# Mutating a minibinder against a fungal protein repair methyltransferase

The target was a fungal protein-L-isoaspartate(D-aspartate) O-methyltransferase.

Target sequence: MHAYALEYLEEYLKPGNKVLDVGSGSGYLTACMAAMVKPNGLVVGIDHVKQLVDLSISNISASNREWLDTGLIKMVTGDGRKGCIEYGPYDCIHVGAASPTEPIELINQLKNNGRMFIPIGADSQQIYVYTKDNEGRVSKDAVLGVIYVPLTDLQKQIG

Starting binder: QMSFLLDELVKDEEFFKAFVRLLAKNKGPKKGEEVKKLVEKVKKDNKPEDYDKGVDELDEILND

This is the structural model for those sequences.
């Protein structure tokens, strides 16, 4: 899953870019994307489970504390369905947990020339890539076909 | 915990390939090759000292 996310998002993970990572969990993909948008980039990780946010801060502090201190990474406890407007809009949005519905608030936080990778559904999920062009027109592309995800991943829905 | 990114690179082959490719594209082919050799050595030897050294090397590569 994360390998495909990196593949579809690669053109939007460039130095200086701003990224939202919804369902950030342990923080390892957050850190991966931070490495790609260095220098002068920002990755905002959001998870609704405070204990996971605390874990991600502990993990990042242990290996790359300066990334938190300099503001390259910001970790937030909150409802990822609402995005994080405080630090937005974003060049790149990764959603690591399935959305049950059309992600309107996330789409609105996507910059022109931005892209979002998001699974939509419950037991069976369809991955979508939303791309906003330089005029703000949104295209929606189904990618990777229907995916059956392990029960553990289904329990990490952003709703 | 100290090297959660290295753990994922070692255990997930497709993530490792994607990470190396993206790093090479965005930070230069030398950095991509350094990470590739690092992860391959850790996977092959599976020794604690290679892992600890790998953590330090990965941190240096990503912060350079």
């Amino acid at each position: 899953m994360h390998a495909y996310a990196l593949e579809y998002l690669e053109e939007y993970l460039k130095p200086g870019n701003k990224v939202l990572d919804v369902g950030s969990g342990s923080g390892y993909l957050t850190a991966c994307m931070a490495a790609m948008v260095k220098p002068n980039g920002l990755v905002v990780g959001i998870d609704h489970v405070k204990q996971l946010v605390d874990l991600s801060i502990s993990n990042i502090s242990a290996s790359n504390r300066e990334w938190l201190d300099t503001g390259l990474i910001k970790m937030v406890t909150g409802d990822g369905r609402k995005g994080c407007i405080e630090y937005g809009p974003y060049d790149c949005i990764h959603v690591g947990a399935a959305s049950p519905t059309e992600p309107i608030e996330l789409i609105n936080q996507l910059k022109n020339n931005g892209r979002m990778f998001i699974p939509i559904g419950a037991d069976s999920q369809q991955i979508y890539v939303y791309t906003k062009d330089n005029e703000g027109r949104v295209s929606k592309d189904a990618v990777l076909g229907v995916i059956y995800v392990p029960l553990t991943d289904l329990q990490k829905q952003i709703g | 915990q100290m090297s959660f990114l290295l753990d994922e690179l070692v255990k997930d082959e497709e993530f490792f390939k994607a990470f190396v490719r993206l790093l090479a594209k965005n930070k230069g082919p030398k950095k991509g090759e350094e990470v590739k050799k690092l992860v391959e050595k850790v996977k092959k030897d599976n020794k604690p000292e290679d892992y600890d050294k790998g953590v330090d090397e990965l941190d240096e590569i990503l912060n350079d």

Every structure and outcome here was computed, and none was measured in an experiment.

## Candidate 1

Q to L at position 1, F to I at 15 and K to R at 25 made predicted binding far weaker, leaving no reliable pose. In the binder's helix 2, F15 had rested against target H2, L6, Y28 and C32. Isoleucine may have underfilled that patch, though the mutations were not separated.

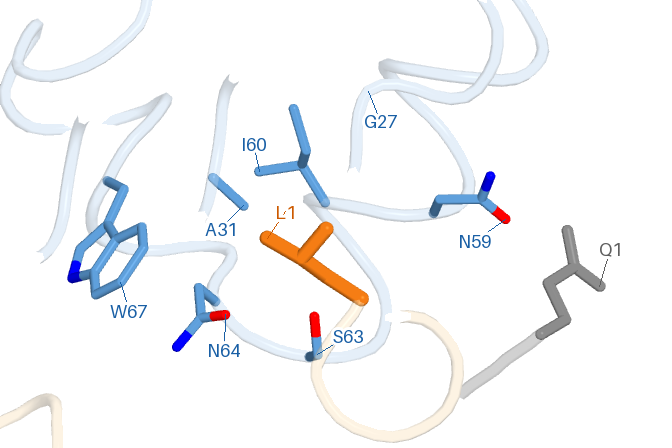
Q to L at position 1, overlaid on the earlier pose near target N59, I60 and S63, with the old side chain gray, the new orange and target residues blue. Here and below, any dashes link polar atoms that lie close in one sampled model; the text counts only contacts that most of the models share.

## Candidate 2

E to L at position 8, in helix 1, was predicted to bind much worse. E8 had lain against target Y28. Leucine could in principle do likewise, and with no dependable complex, the contacts left the loss unexplained.

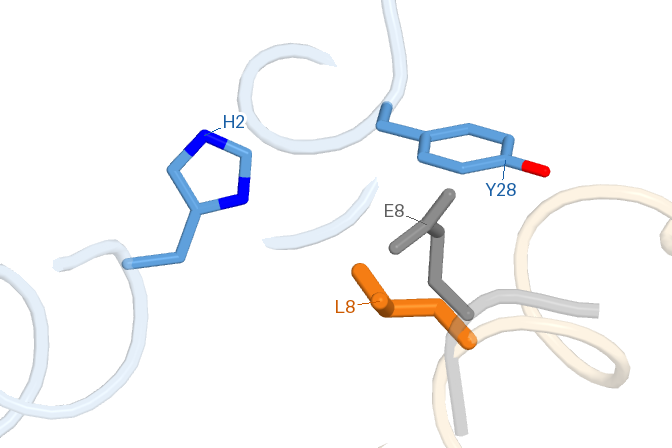
E to L at position 8, beside target H2 and Y28.

## Candidate 3

E to Q at position 14, F to Q at 15 and L to F at 62 gave a large predicted loss and no convincing placement. Glutamine put a polar group on F15's largely hydrophobic patch, while phenylalanine may have crowded target A35 and W67, which L62 had touched from helix 4. Either could have contributed.

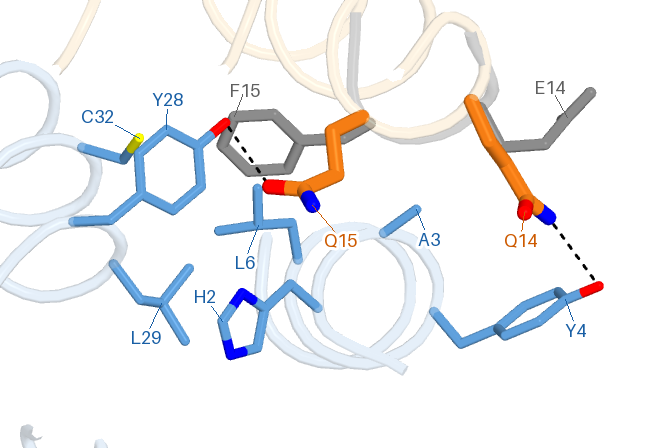
E to Q at position 14 and F to Q at 15, near target A3, L6 and Y28.

## Candidate 4

K to R at position 25, alone this time, left predicted binding essentially unchanged. K25 had formed salt bridges with target E10 and E11; arginine kept the bridge to E11 and leaned against E10. Either positive side chain seemed acceptable, which pointed to the other mutations in candidate 1.

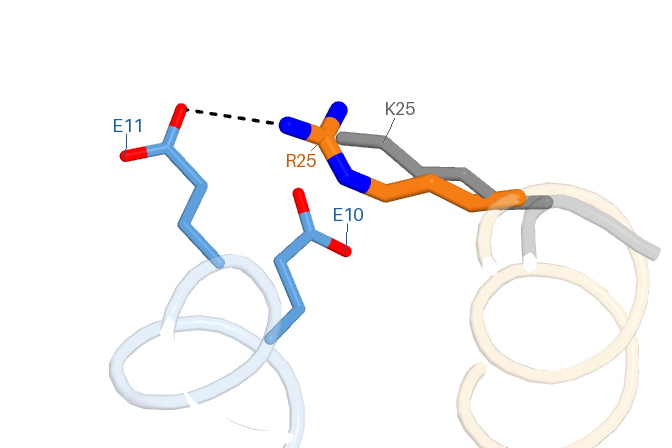
K to R at position 25, facing target E10 and E11.

## Candidate 5

Q to F at position 1, L to N at 23, K to Q at 27 and L to V at 62 were expected to reduce affinity sharply. No trustworthy pose emerged. L23 and K27 had covered target M36 from helix 2, and L62 had met A35 and W67, so thinner hydrophobic coverage was one possible cause.

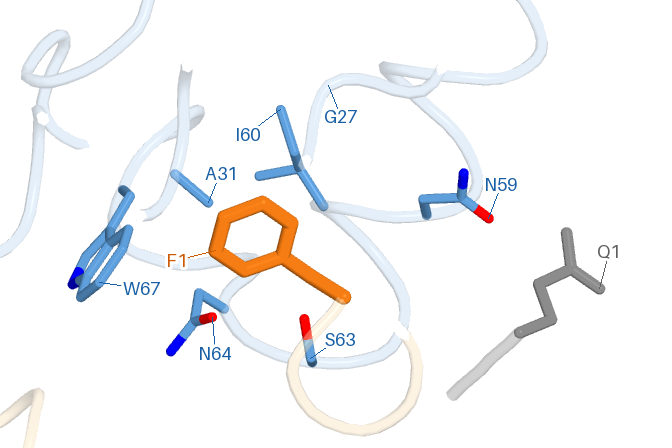
Q to F at position 1, overlaid on the earlier pose near target N59, I60 and W67.

## Candidate 6

With A to F at position 18, predicted binding was far weaker and the binder's placement uncertain. A18 had sat against target A3 and L6. A phenyl ring probably could not fit where helix 2 approached so closely.

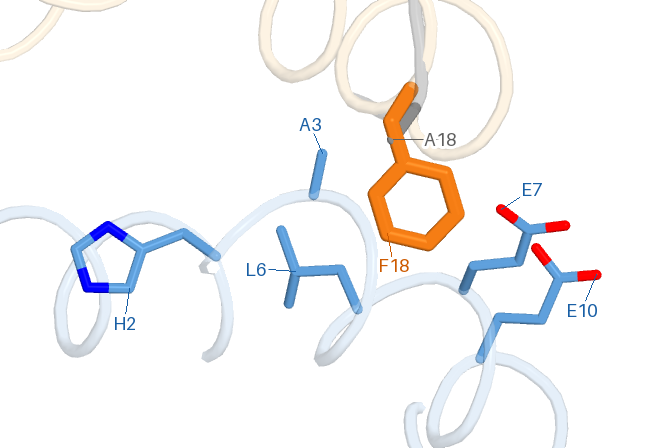
A to F at position 18, near target A3, L6 and E7.

## Candidate 7

L to V at position 5, in helix 1, was predicted to bind better and became the current lead. Leucine had only grazed target Y28 and C32, whereas valine settled against both, perhaps because a shorter side chain let the helix seat better. Binder F15 also reached target L29, and new backbone hydrogen bonds appeared, although binder D59 lost its bond to target N64.

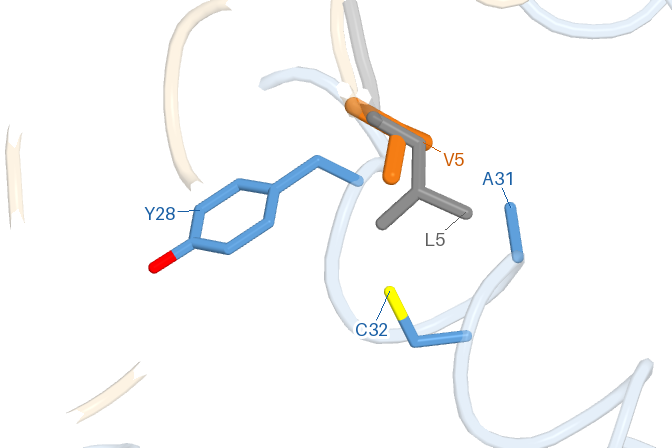
L to V at position 5, beside target Y28, A31 and C32.

## Candidate 8

Q to S at position 1 brought a predicted gain and was carried forward. Both versions of this terminal residue made a backbone hydrogen bond with target A62. Binder D59 regained its bond to target N64, while V5 lost touch with target C32. The contacts offered no clear explanation.

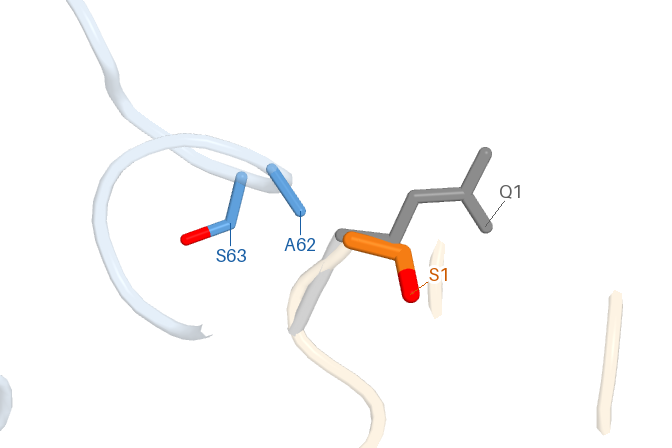
Q to S at position 1, near target A62 and S63.

## Candidate 9

E to A at position 14 and D to N at 64 made no appreciable difference to predicted binding, and neither was kept. Before and after, these positions merely brushed target A3 and K38, respectively, suggesting that their charges mattered little.

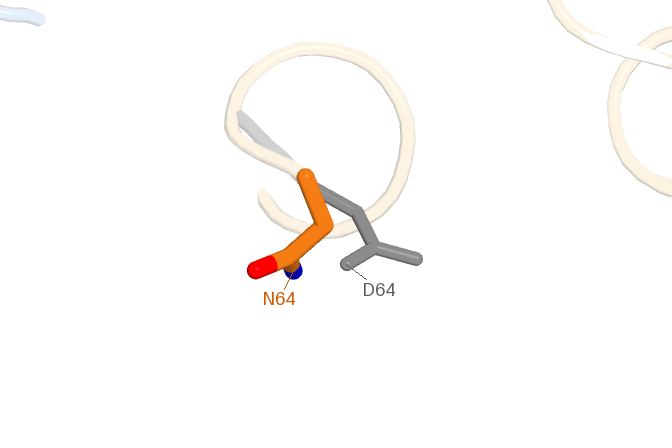
D to N at position 64, with no target residue near enough to draw.

## Candidate 10

L to I at position 22, in helix 2, was predicted to bind worse than the current lead. Both isomers touched target L6, E10 and M36, but binder A18 lost contact with L6. Isoleucine's branching near the backbone may have shifted the helix in this sequence.

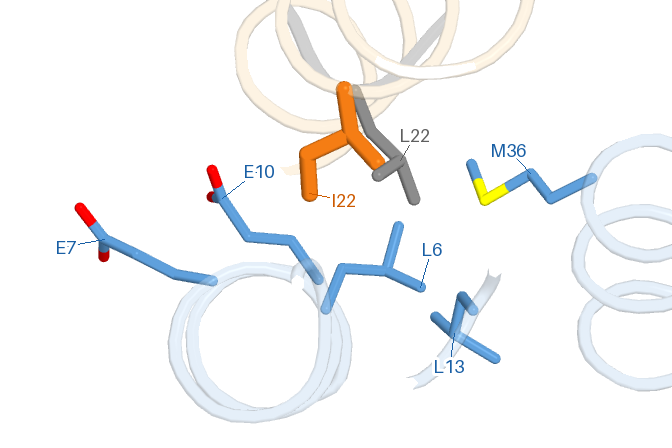
L to I at position 22, among target L6, E10 and M36.

## Candidate 11

F to Y at position 4, K to Q at 27, D to T at 59 and D to N at 64 strengthened predicted binding, and all were kept. In helix 1, tyrosine retained phenylalanine's contacts with target G27, Y28, A31, N59 and I60. Q27 hydrogen-bonded to the backbone of target A35 and M36 as well as K38, while T59 gave up the bond to target N64. Removing a positive charge near K38 may have helped, but no mutation could be credited individually.

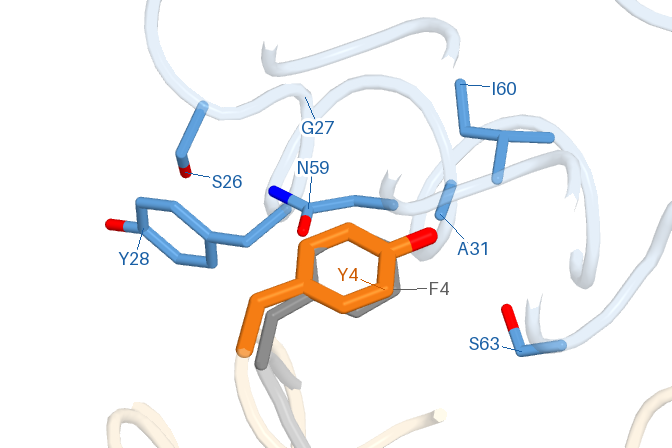
F to Y at position 4, against target G27, Y28, N59 and I60.

## Candidate 12

L to I at position 22, K to R at 44 and P to Q at 48 were expected to enhance affinity, and this became the current lead. I22 kept target L6, E10 and M36 but lost L13, and binder L23 moved from target M36 to A35. Positions 44 and 48, in helices 3 and 4, made no lasting target contact. Since isoleucine alone had given a predicted loss, the gain may have come from those distant mutations or the altered background.

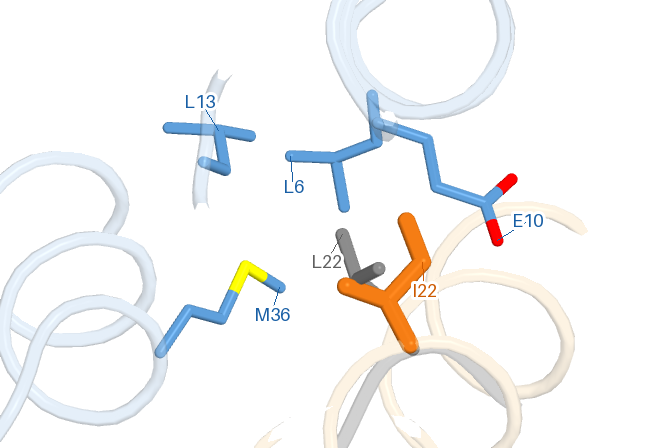
L to I at position 22, near target L6, L13 and M36.

## Candidate 13

Y to N at position 4, I to Y at 22 and N to L at 63 produced a steep predicted loss, with no credible pose. The ring against target G27 and Y28 was gone, and a bulky one arrived beside L6 and M36. Leucine also could not replace the side-chain hydrogen bonding of binder N63, whose partners included target S63, N64 and W67.

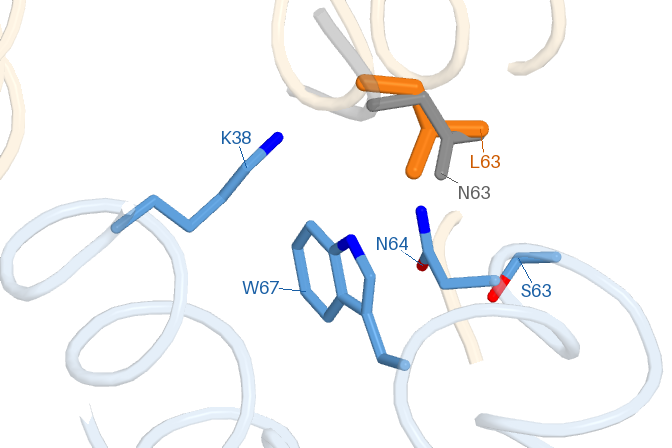
N to L at position 63, overlaid on the earlier pose near target S63, N64 and W67.

## Candidate 14

S to Q at position 1 and V to L at 5, both reversions, weakened predicted binding. Q1 reached target G27, A31 and I60, and L5 added C32, but binder Y4 lost G27 and A31. The longer side chains may have displaced the ring, so the added contacts brought no net benefit.

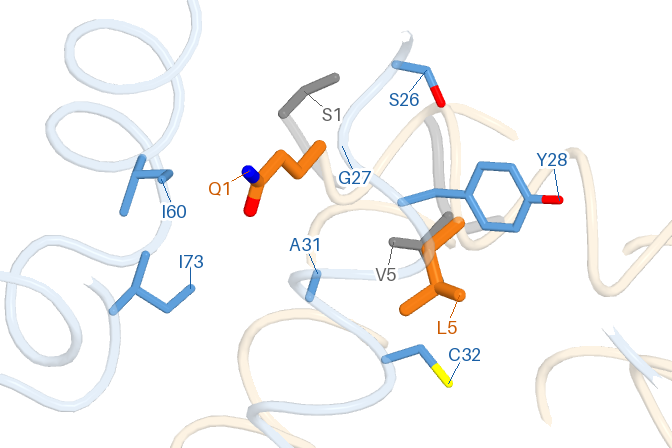
S to Q at position 1 and V to L at 5, with the old binder overlaid on the new pose near target G27, Y28 and A31.

## Candidate 15

S to Y at position 1, E to W at 8, F to R at 19 and N to M at 26 were predicted to bind far worse. No pose was reliable. Among several suspects, arginine put a charge where F19 had covered target C32 and M36, and methionine lacked the amide with which N26 could bond to the target's L13 backbone.

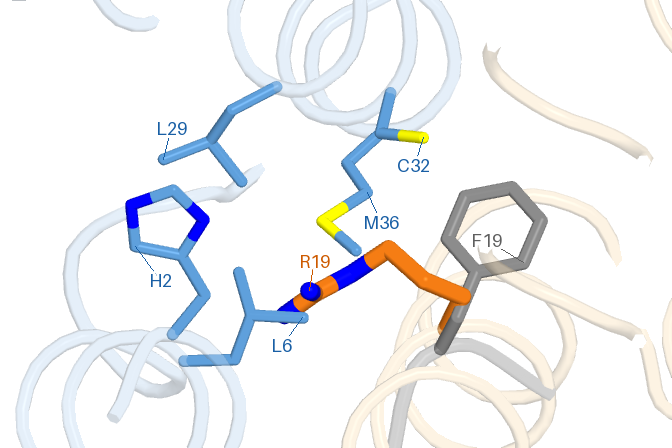
F to R at position 19, overlaid on the earlier pose near target L6, C32 and M36.

## Candidate 16

L to F at position 9 and E to Q at 33 gave stronger predicted binding, and both entered the current lead. L9, in helix 1, had made no steady target contact, but phenylalanine reached C32, and binder F19 gained target A35. Position 33 stayed off the interface in helix 3. The ring plausibly filled spare hydrophobic space, though it was never tried alone.

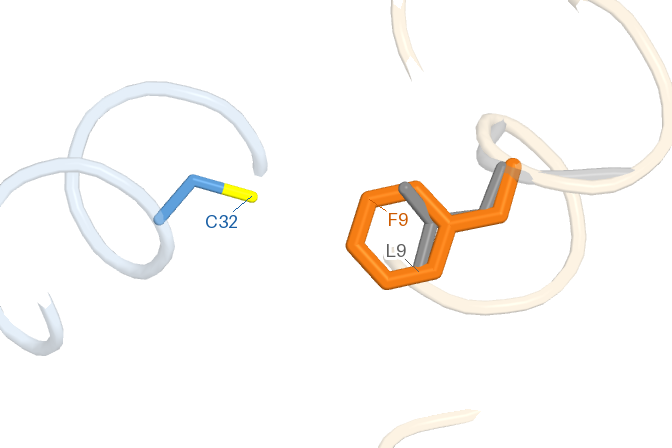
L to F at position 9, beside target C32.

## Candidate 17

Y to D at position 4, F to M at 15, R to F at 21 and I to L at 22 were expected to reduce affinity greatly, leaving the pose unresolved. Both rings flanking target Y28 disappeared, along with R21's salt bridge to target E10. Leucine had served at position 22 before and was the least likely cause.

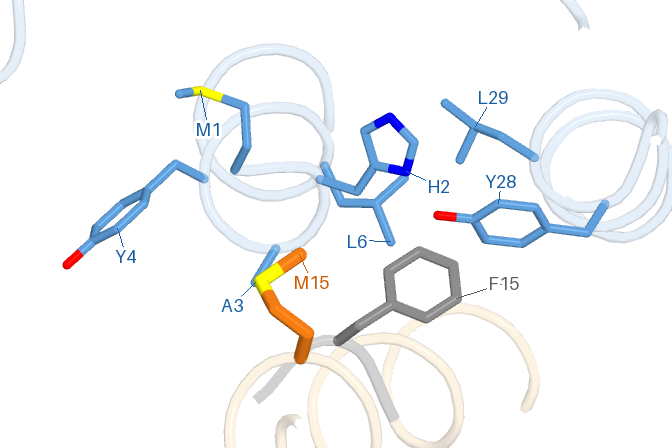
F to M at position 15, overlaid on the earlier pose near target H2, L6 and Y28.

## Candidate 18

V to F at position 5 caused a large predicted loss. Phenylalanine added target G27 and A31 to valine's contact with Y28, but binder A18, F19 and N26 lost contacts with target L6, A35 and the M36 backbone, respectively. The ring probably pushed helix 2 out of position.

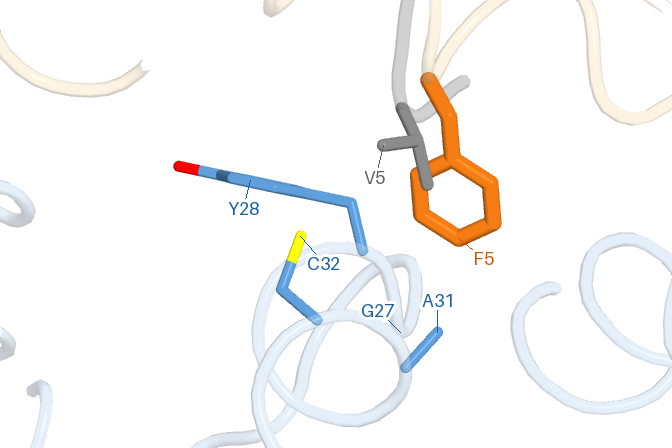
V to F at position 5, against target G27, Y28 and A31.

## What the target wants

The best design was candidate 16, predicted to bind far better than the starting binder, with a confidently modelled interface.

Final binder: SMSYVLDEFVKDEEFFKAFVRILAKNQGPKKGQEVKKLVEKVKRDNKQEDYDKGVDELTEILNN

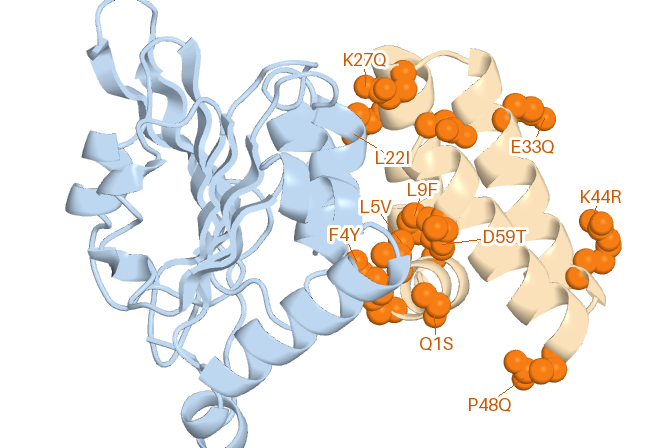
The final complex, with the target pale blue, the binder pale orange and side chains that differ from the start as orange spheres.

The predictions favored aromatic rings at binder positions 4, 9, 15 and 19, covering the target surface around L6, Y28, C32 and M36, with aliphatic residues at 22, 23 and 62 alongside. Support for those rings came from contacts and combined mutations. Single mutations argued for small side chains elsewhere: serine at 1, valine at 5 and alanine at 18.

Around this core, the favored design kept E8 against target Y28 and positive residues at 21 and 25 facing target E10 and E11. Amides at 26, 27 and 63 hydrogen-bonded to the target's backbone and its N64 and W67. The predictions argued against bulk at 5 or 18 and leucine at 8, and, less directly, against replacing the rings at 4, 15 or 19 with nonaromatic side chains.